Scientist: The target is a GntR family transcriptional regulator from Micromonosporaceae.

Target sequence: MPRRMTYRQIADDIAARIATGEYPPESKIPSYSELSQLYSVSIATVQRALLVLHAKGVVYGEPGRGVYVKRHDDS

Starting minibinder sequence: QHKMSKADFAEFLEAVDEAEAAKKYGLKRVGDDIVTFKGKTYDLLAFLKENGLEDMPDGLKEILDQVSALQQ

Folding the sequences together gives this model.
């Protein structure tokens, strides 16, 4: 069985997917359930990873709608 | 209680993962959703609500449980 990722490793992997364009600016990040299945971790671990990404300014939350990729200011 | 900024939250999260930093900065859970950090008292649930993150209760609980575990 592959080694289980920590929440910081998951946060880094999601950030990498954002950087490669898999999750474009202003798009919705997959649901907690989808991420839980993708990384084989609990919902709590997913939420903690997303809180790390929020602290880094990479994502933002829209209550009742989910977590979204933050738009970069490119001007 | 002090209002937690995004920068405060980022520093707090780093300290939660580092026992020496947690000890250095006096990281303690002092209420259900209340922590002290760097001499200030913060309401983490209020921070999440202000930042549109109230849909993350399991993540918040895990963080608070870890802070409690650091205190023994």
């Amino acid at each position: 069985m592959p080694r289980r990722m920590t929440y910081r490793q998951i946060a880094d992997d999601i950030a990498a997917r954002i950087a490669t364009g898999e999750y474009p600016p202003e798009s919705k990040i997959p649901s907690y359930s989808e991420l839980s299945q993708l990384y084989s971790v609990s919902i709590a671990t997913v939420q903690r990873a997303l809180l790390v990404l929020h602290a880094k300014g990479v994502v933002y939350g829209e209550p009742g709608r989910g977590v979204y990729v933050k738009r970069h200011d490119d001007s | 209680q002090h209002k937690m900024s995004k920068a405060d939250f980022a520093e707090f999260l780093e300290a939660v993962d580092e026992a020496e930093a947690a000890k250095k900065y006096g990281l303690k859970r002092v209420g259900d959703d209340i922590v002290t950090f760097k001499g200030k008292t913060y309401d983490l649930l209020a921070f999440l609500k202000e930042n549109g993150l109230e849909d993350m209760p399991d993540g918040l609980k895990e963080i608070l449980d870890q802070v409690s575990a650091l205190q023994q």

Every structure and outcome here is a computed prediction, not a laboratory measurement.

Could p.Lys6Arg/p.Val16Ala cost the binder some of its grip?

Colleague: No, the predicted grip tightens. Binder Arg6 keeps lysine's contact with target His54 and also reaches Ala55, while position 16 gives up only a glancing touch on target Arg48. Neither swap can be credited alone, and both enter the parent sequence, the base for the next trial.

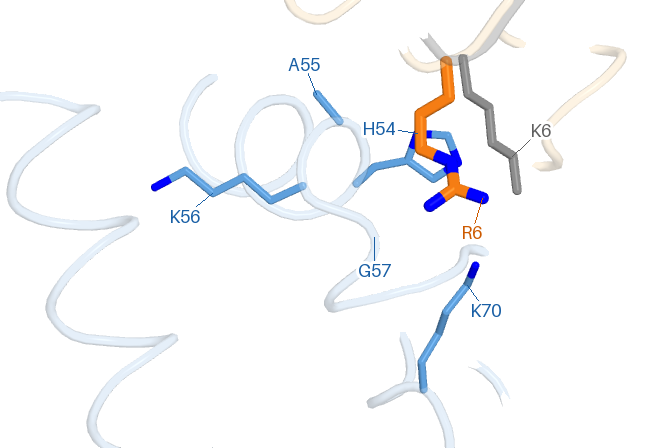
The p.Lys6Arg swap near target His54, Ala55 and Lys70, with the old side chain gray, the new one orange and target residues blue. Throughout, dashed lines are the polar contacts of just the one model drawn; the description keeps to bonds found in a majority of the models.

Scientist: Does p.Asp58Thr tend to improve or spoil binding?

Colleague: It tends to spoil predicted binding, so Asp58 stays. Either residue rests against target Ala44 and hydrogen-bonds through its backbone to Gln47, but binder Asp55 loses its backbone bond to target Tyr32. Threonine's branched side chain may sit awkwardly early in helix 4, disturbing the preceding loop.

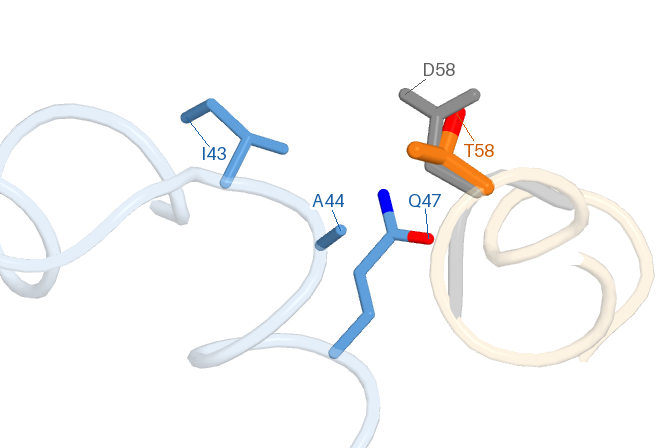
The p.Asp58Thr swap beside target Ile43, Ala44 and Gln47.

Scientist: Does p.Leu53Asn/p.Met56Arg undermine what the parent sequence does well?

Colleague: Yes, it severely undermines modelled binding and is dropped. Binder Asn53 hydrogen-bonds to target His54 but lacks leucine's contact with Leu51. Binder Arg56 finds no stable partner where methionine lay against target Gln47, Leu50 and Leu51, and the binder shifts position. Those leucines probably need nonpolar cover.

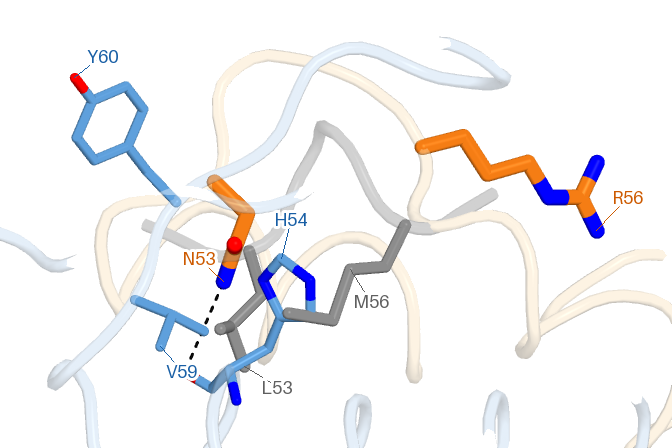
The p.Leu53Asn/p.Met56Arg swaps near target His54, Val59 and Tyr60, with the old binder overlaid on the new pose.

Scientist: Does p.Met56Trp/p.Ile63Tyr make it bind better?

Colleague: No, it is predicted to bind far worse, and the parent sequence stands. Binder Met56 normally meets target Gln47, Leu50 and Leu51, and binder Ile63 meets target Arg48. The variant cannot be placed reliably, so crowding by the larger rings is only a guess.

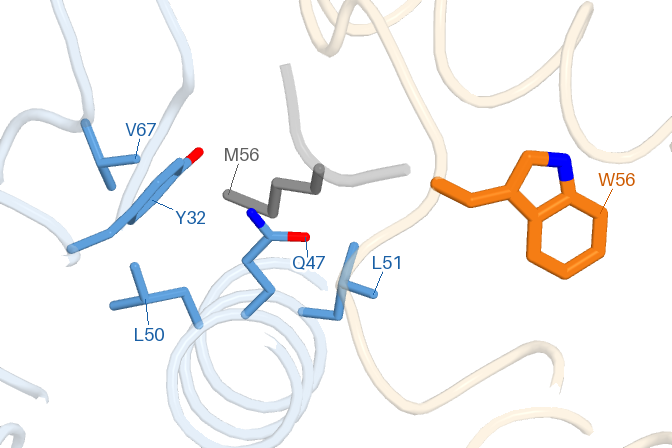
The p.Met56Trp swap, overlaid on the earlier pose, near target Tyr32, Gln47, Leu50 and Leu51.

Scientist: How does predicted affinity change with p.Asp55Trp/p.Met56Trp?

Colleague: Predicted affinity falls sharply, so neither is kept. Binder Trp55 lacks aspartate's hydrogen bond to the target's Gly64 backbone, and binder Glu54 leaves target Pro63. Binder Trp56 keeps methionine's leucine contacts and adds target Tyr32, His54 and Val67, so the contacts alone don't explain so large a fall.

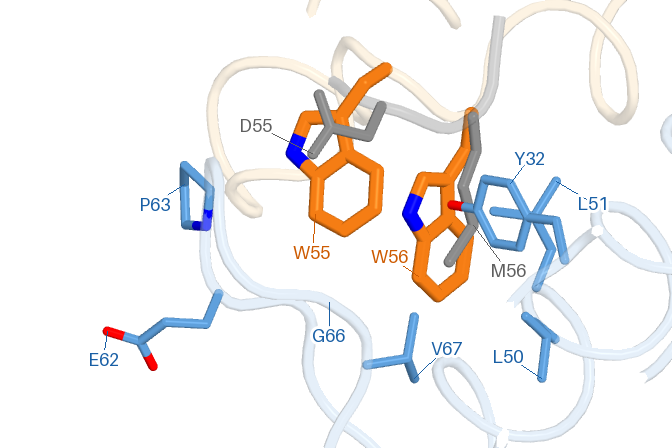
The p.Asp55Trp/p.Met56Trp swaps among target Tyr32, Leu50, Leu51, Pro63 and Val67.

Scientist: Could p.Phe47Tyr/p.Ile63Val loosen the binder's hold?

Colleague: No, the modelled hold tightens, and both join the parent sequence. Binder Tyr47 keeps a ring against target His54 and adds a hydrogen bond, presumably through its hydroxyl. Binder Phe9 now reaches that histidine too, while Val63 touches target Arg48 as isoleucine did. The new bond is a plausible cause, though this trial doesn't isolate it.

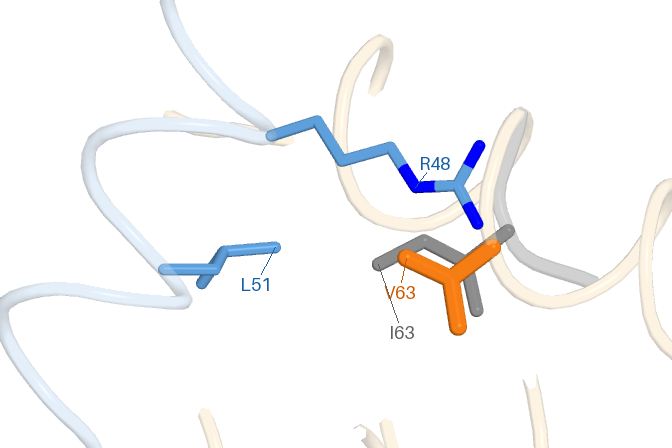
The p.Ile63Val swap beside target Arg48 and Leu51.

Scientist: Tell me whether p.Pro57Thr tends to help or harm binding.

Colleague: It tends to help predicted binding, and is carried forward. Both residues only graze target Gln47. Nearby, binder Asp55 trades its backbone bond to target Tyr32, and its bond to Gly64, for side-chain hydrogen bonding and packing with Tyr32. Removing the rigid proline may let the loop settle differently.

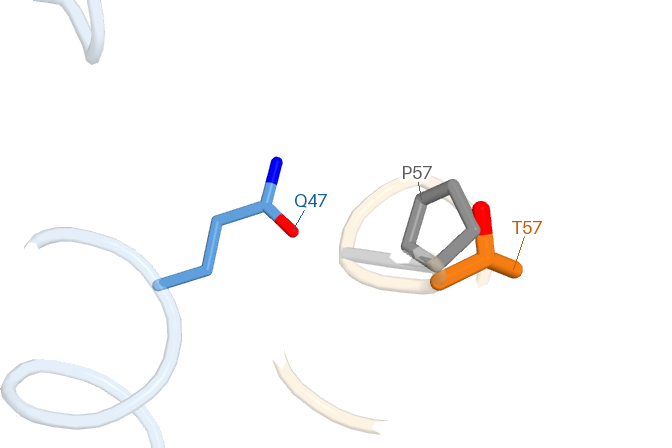
The p.Pro57Thr swap beside target Gln47.

Scientist: Does p.Asp58Glu/p.Gln66Asn undercut the parent sequence?

Colleague: No, it keeps pace in the predictions, though it isn't adopted. The longer binder Glu58 additionally reaches target Ile43. The shorter binder Asn66 loses glutamine's hydrogen bond to target Arg48, but binder Glu62 gains a salt bridge there, perhaps compensating.

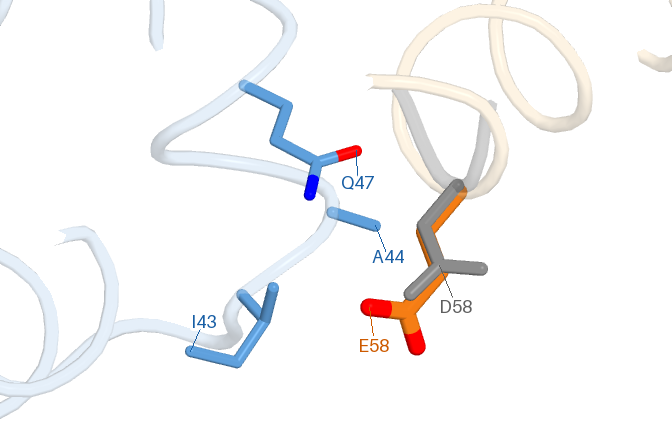
The p.Asp58Glu swap near target Ile43, Ala44 and Gln47.

Scientist: Is binding any better with p.Arg6Trp/p.Glu62Val?

Colleague: No, computed binding is far worse, and both are discarded. Binder Trp6 still touches target His54 and Ala55 and adds Gly57, but its hydrogen bond moves from Ala55's backbone to His54's. Binder Val62 lacks glutamate's contact with target Ala44, and binder Leu13 leaves target Val52. Either swap could be responsible.

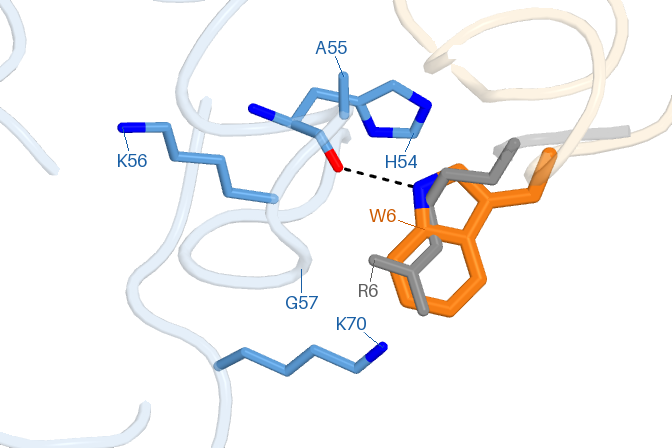
The p.Arg6Trp swap near target His54, Ala55 and Gly57.

Scientist: Describe the change in predicted affinity from p.Asp58Gly.

Colleague: Predicted affinity holds about steady, and the parent sequence stays. Glycine gives up contact with target Ala44, and binder Leu13 slips off target Leu51, but the backbone bond to target Gln47 survives. That suggests the side chain at binder position 58 is largely dispensable.

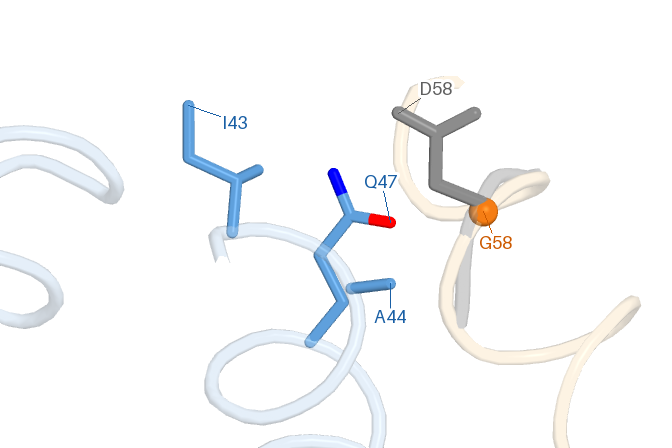
The p.Asp58Gly swap beside target Ile43, Ala44 and Gln47.

Scientist: Could p.Phe9Glu/p.Glu62Arg cost some grip?

Colleague: Yes, the predicted grip loosens, so neither stays. Binder Glu9 hydrogen-bonds to target His54 but loses the ring's packing against it and Leu51. Binder Arg62 adds hydrogen bonds to target Ser42 and Thr45, while binder Arg6 and Leu13 lose contacts. The polar gains apparently don't repay the lost packing.

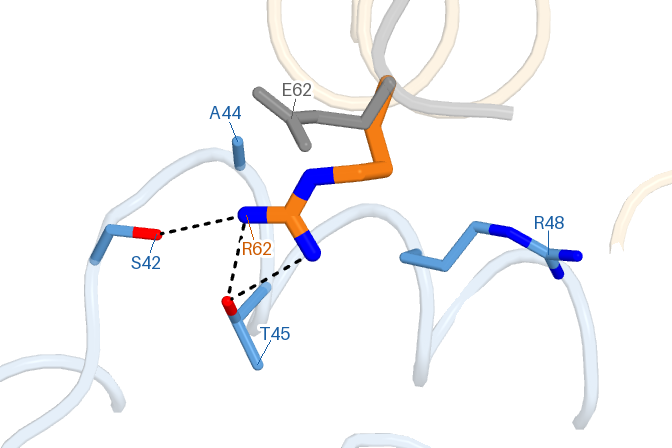
The p.Glu62Arg swap near target Ser42, Ala44, Thr45 and Arg48.

Scientist: Would p.Asp58Ala/p.Glu62Lys improve or spoil binding?

Colleague: It seems to do neither in the predictions, leaving the parent sequence unchanged. Binder Ala58 preserves aspartate's contacts, and Lys62 stays against target Ala44 while exchanging Arg48 for Thr45. A negative charge seems unnecessary at these binder positions.

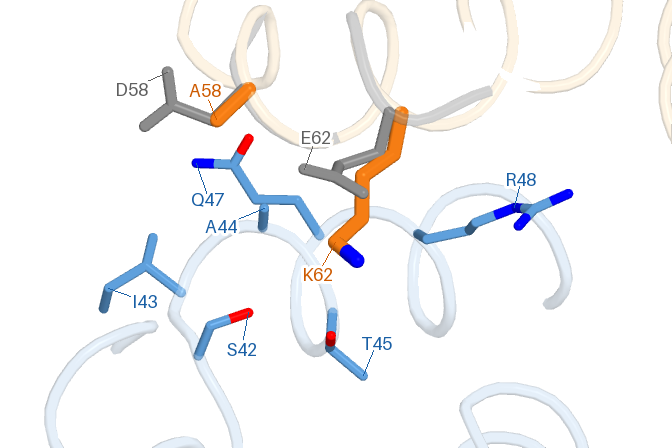
The p.Asp58Ala/p.Glu62Lys swaps near target Ala44, Thr45, Gln47 and Arg48.

Scientist: Does p.Tyr47Phe/p.Asp55Tyr undermine the parent sequence's strengths?

Colleague: Yes, it greatly undermines expected binding and is set aside. Without the hydroxyl, binder Phe47 loses the hydrogen bond to target His54 and scarcely meets it, while binder Arg6 and Phe9 also leave that histidine. Binder Tyr55 loses aspartate's bond and packing with target Tyr32. Both losses may contribute.

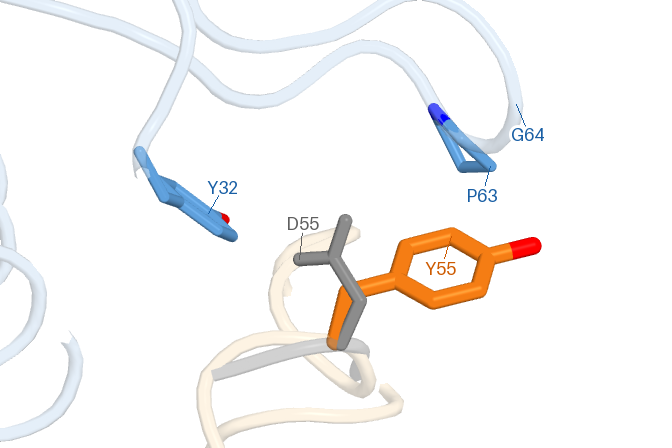
The p.Asp55Tyr swap near target Tyr32, Pro63 and Gly64.

Scientist: Does p.Asp17Phe/p.Leu60Tyr give better binding?

Colleague: No, predicted binding is worse, and neither is retained. Binder Asp17 forms salt bridges with target Arg8 and Arg48 and a hydrogen bond with Tyr7, whereas phenylalanine merely leans on Tyr7 and Arg48. Binder Tyr60 loses leucine's faint touch on target Leu51. Lost charge pairing is a likely cause, though it isn't tested alone.

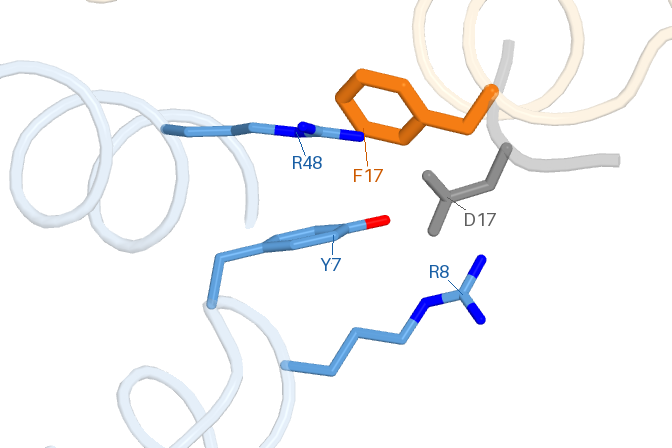
The p.Asp17Phe swap among target Tyr7, Arg8 and Arg48.

Scientist: What happens to predicted affinity with p.Phe9Asp?

Colleague: Predicted affinity falls steeply, so Phe9 stays. Its ring covers target Leu51, His54 and Ala55, whereas aspartate reaches only Ala55. Binder Arg6 also loses its contacts with target His54 and Ala55. A short, charged side chain probably suits this largely nonpolar patch poorly.

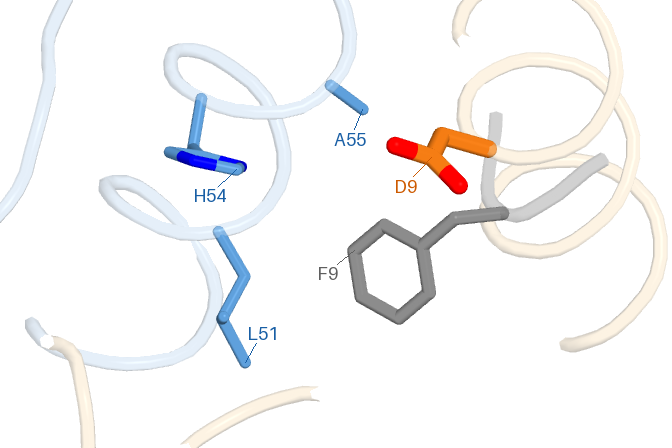
The p.Phe9Asp swap beside target Leu51, His54 and Ala55.

Scientist: Could p.Phe9Ala/p.Met56Val weaken the grip?

Colleague: Yes, the modelled grip weakens, and both are dropped. Binder Ala9 only brushes target Ala55, and binder Tyr47 stops packing against target His54. Binder Val56 keeps target Gln47 and Leu51 but misses Tyr32 and Leu50. Both replacements are nonpolar, so reach seems to matter as well.

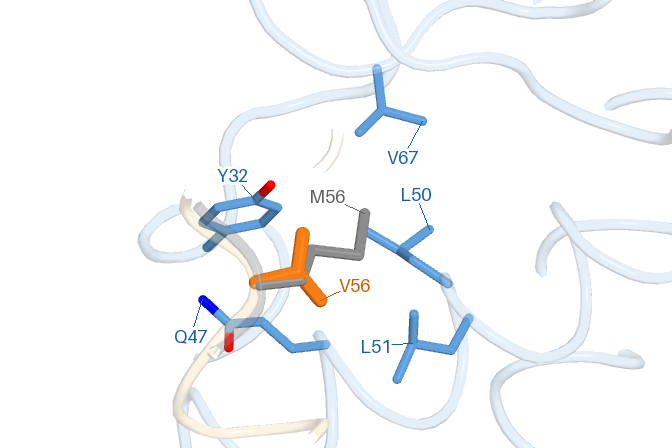
The p.Met56Val swap near target Tyr32, Gln47, Leu50 and Leu51.

Scientist: Which design comes out best overall?

Colleague: The one carrying p.Lys6Arg/p.Val16Ala/p.Phe47Tyr/p.Pro57Thr/p.Ile63Val. It is predicted to bind far better than the start, with a confidently modelled interface.

Its sequence: QHKMSRADFAEFLEAADEAEAAKKYGLKRVGDDIVTFKGKTYDLLAYLKENGLEDMTDGLKEVLDQVSALQQ

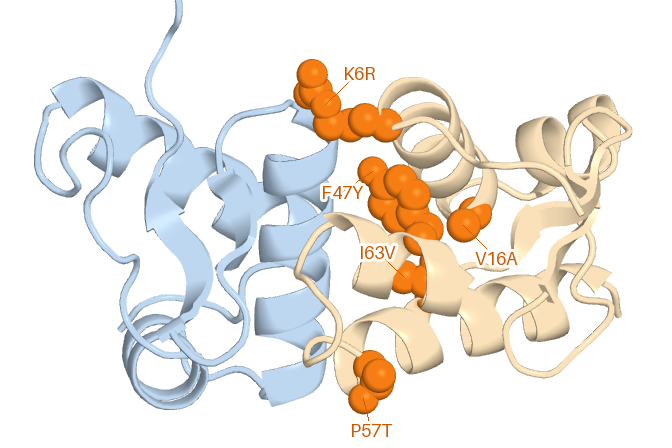
The whole final complex, with the target pale blue, the binder pale orange and side chains that differ from the start as orange spheres.

Scientist: What does this target want from a binder?

Colleague: The predictions favor nonpolar cover over target Leu50, Leu51, Val52 and Ala55, supplied by the binder's aromatic Phe9, aliphatic Leu13 and long, flexible Met56. Around target His54, they favor binder Arg6, Leu53 and a hydrogen-bonding ring like Tyr47. They also favor acidic binder Asp17 facing target Arg8 and Arg48, and small, polar binder Asp55 facing target Tyr32, with threonine rather than proline at binder position 57.

Binder positions 58 and 59 meet target Gln47 through the backbone, and 58 tolerates several residues, though not threonine. The predictions argue against aspartate at binder position 9 and, from combined swaps only, against shrinking Phe9, removing Asp17's charge, putting bulky rings at 55 or 56, or making 56 short or charged.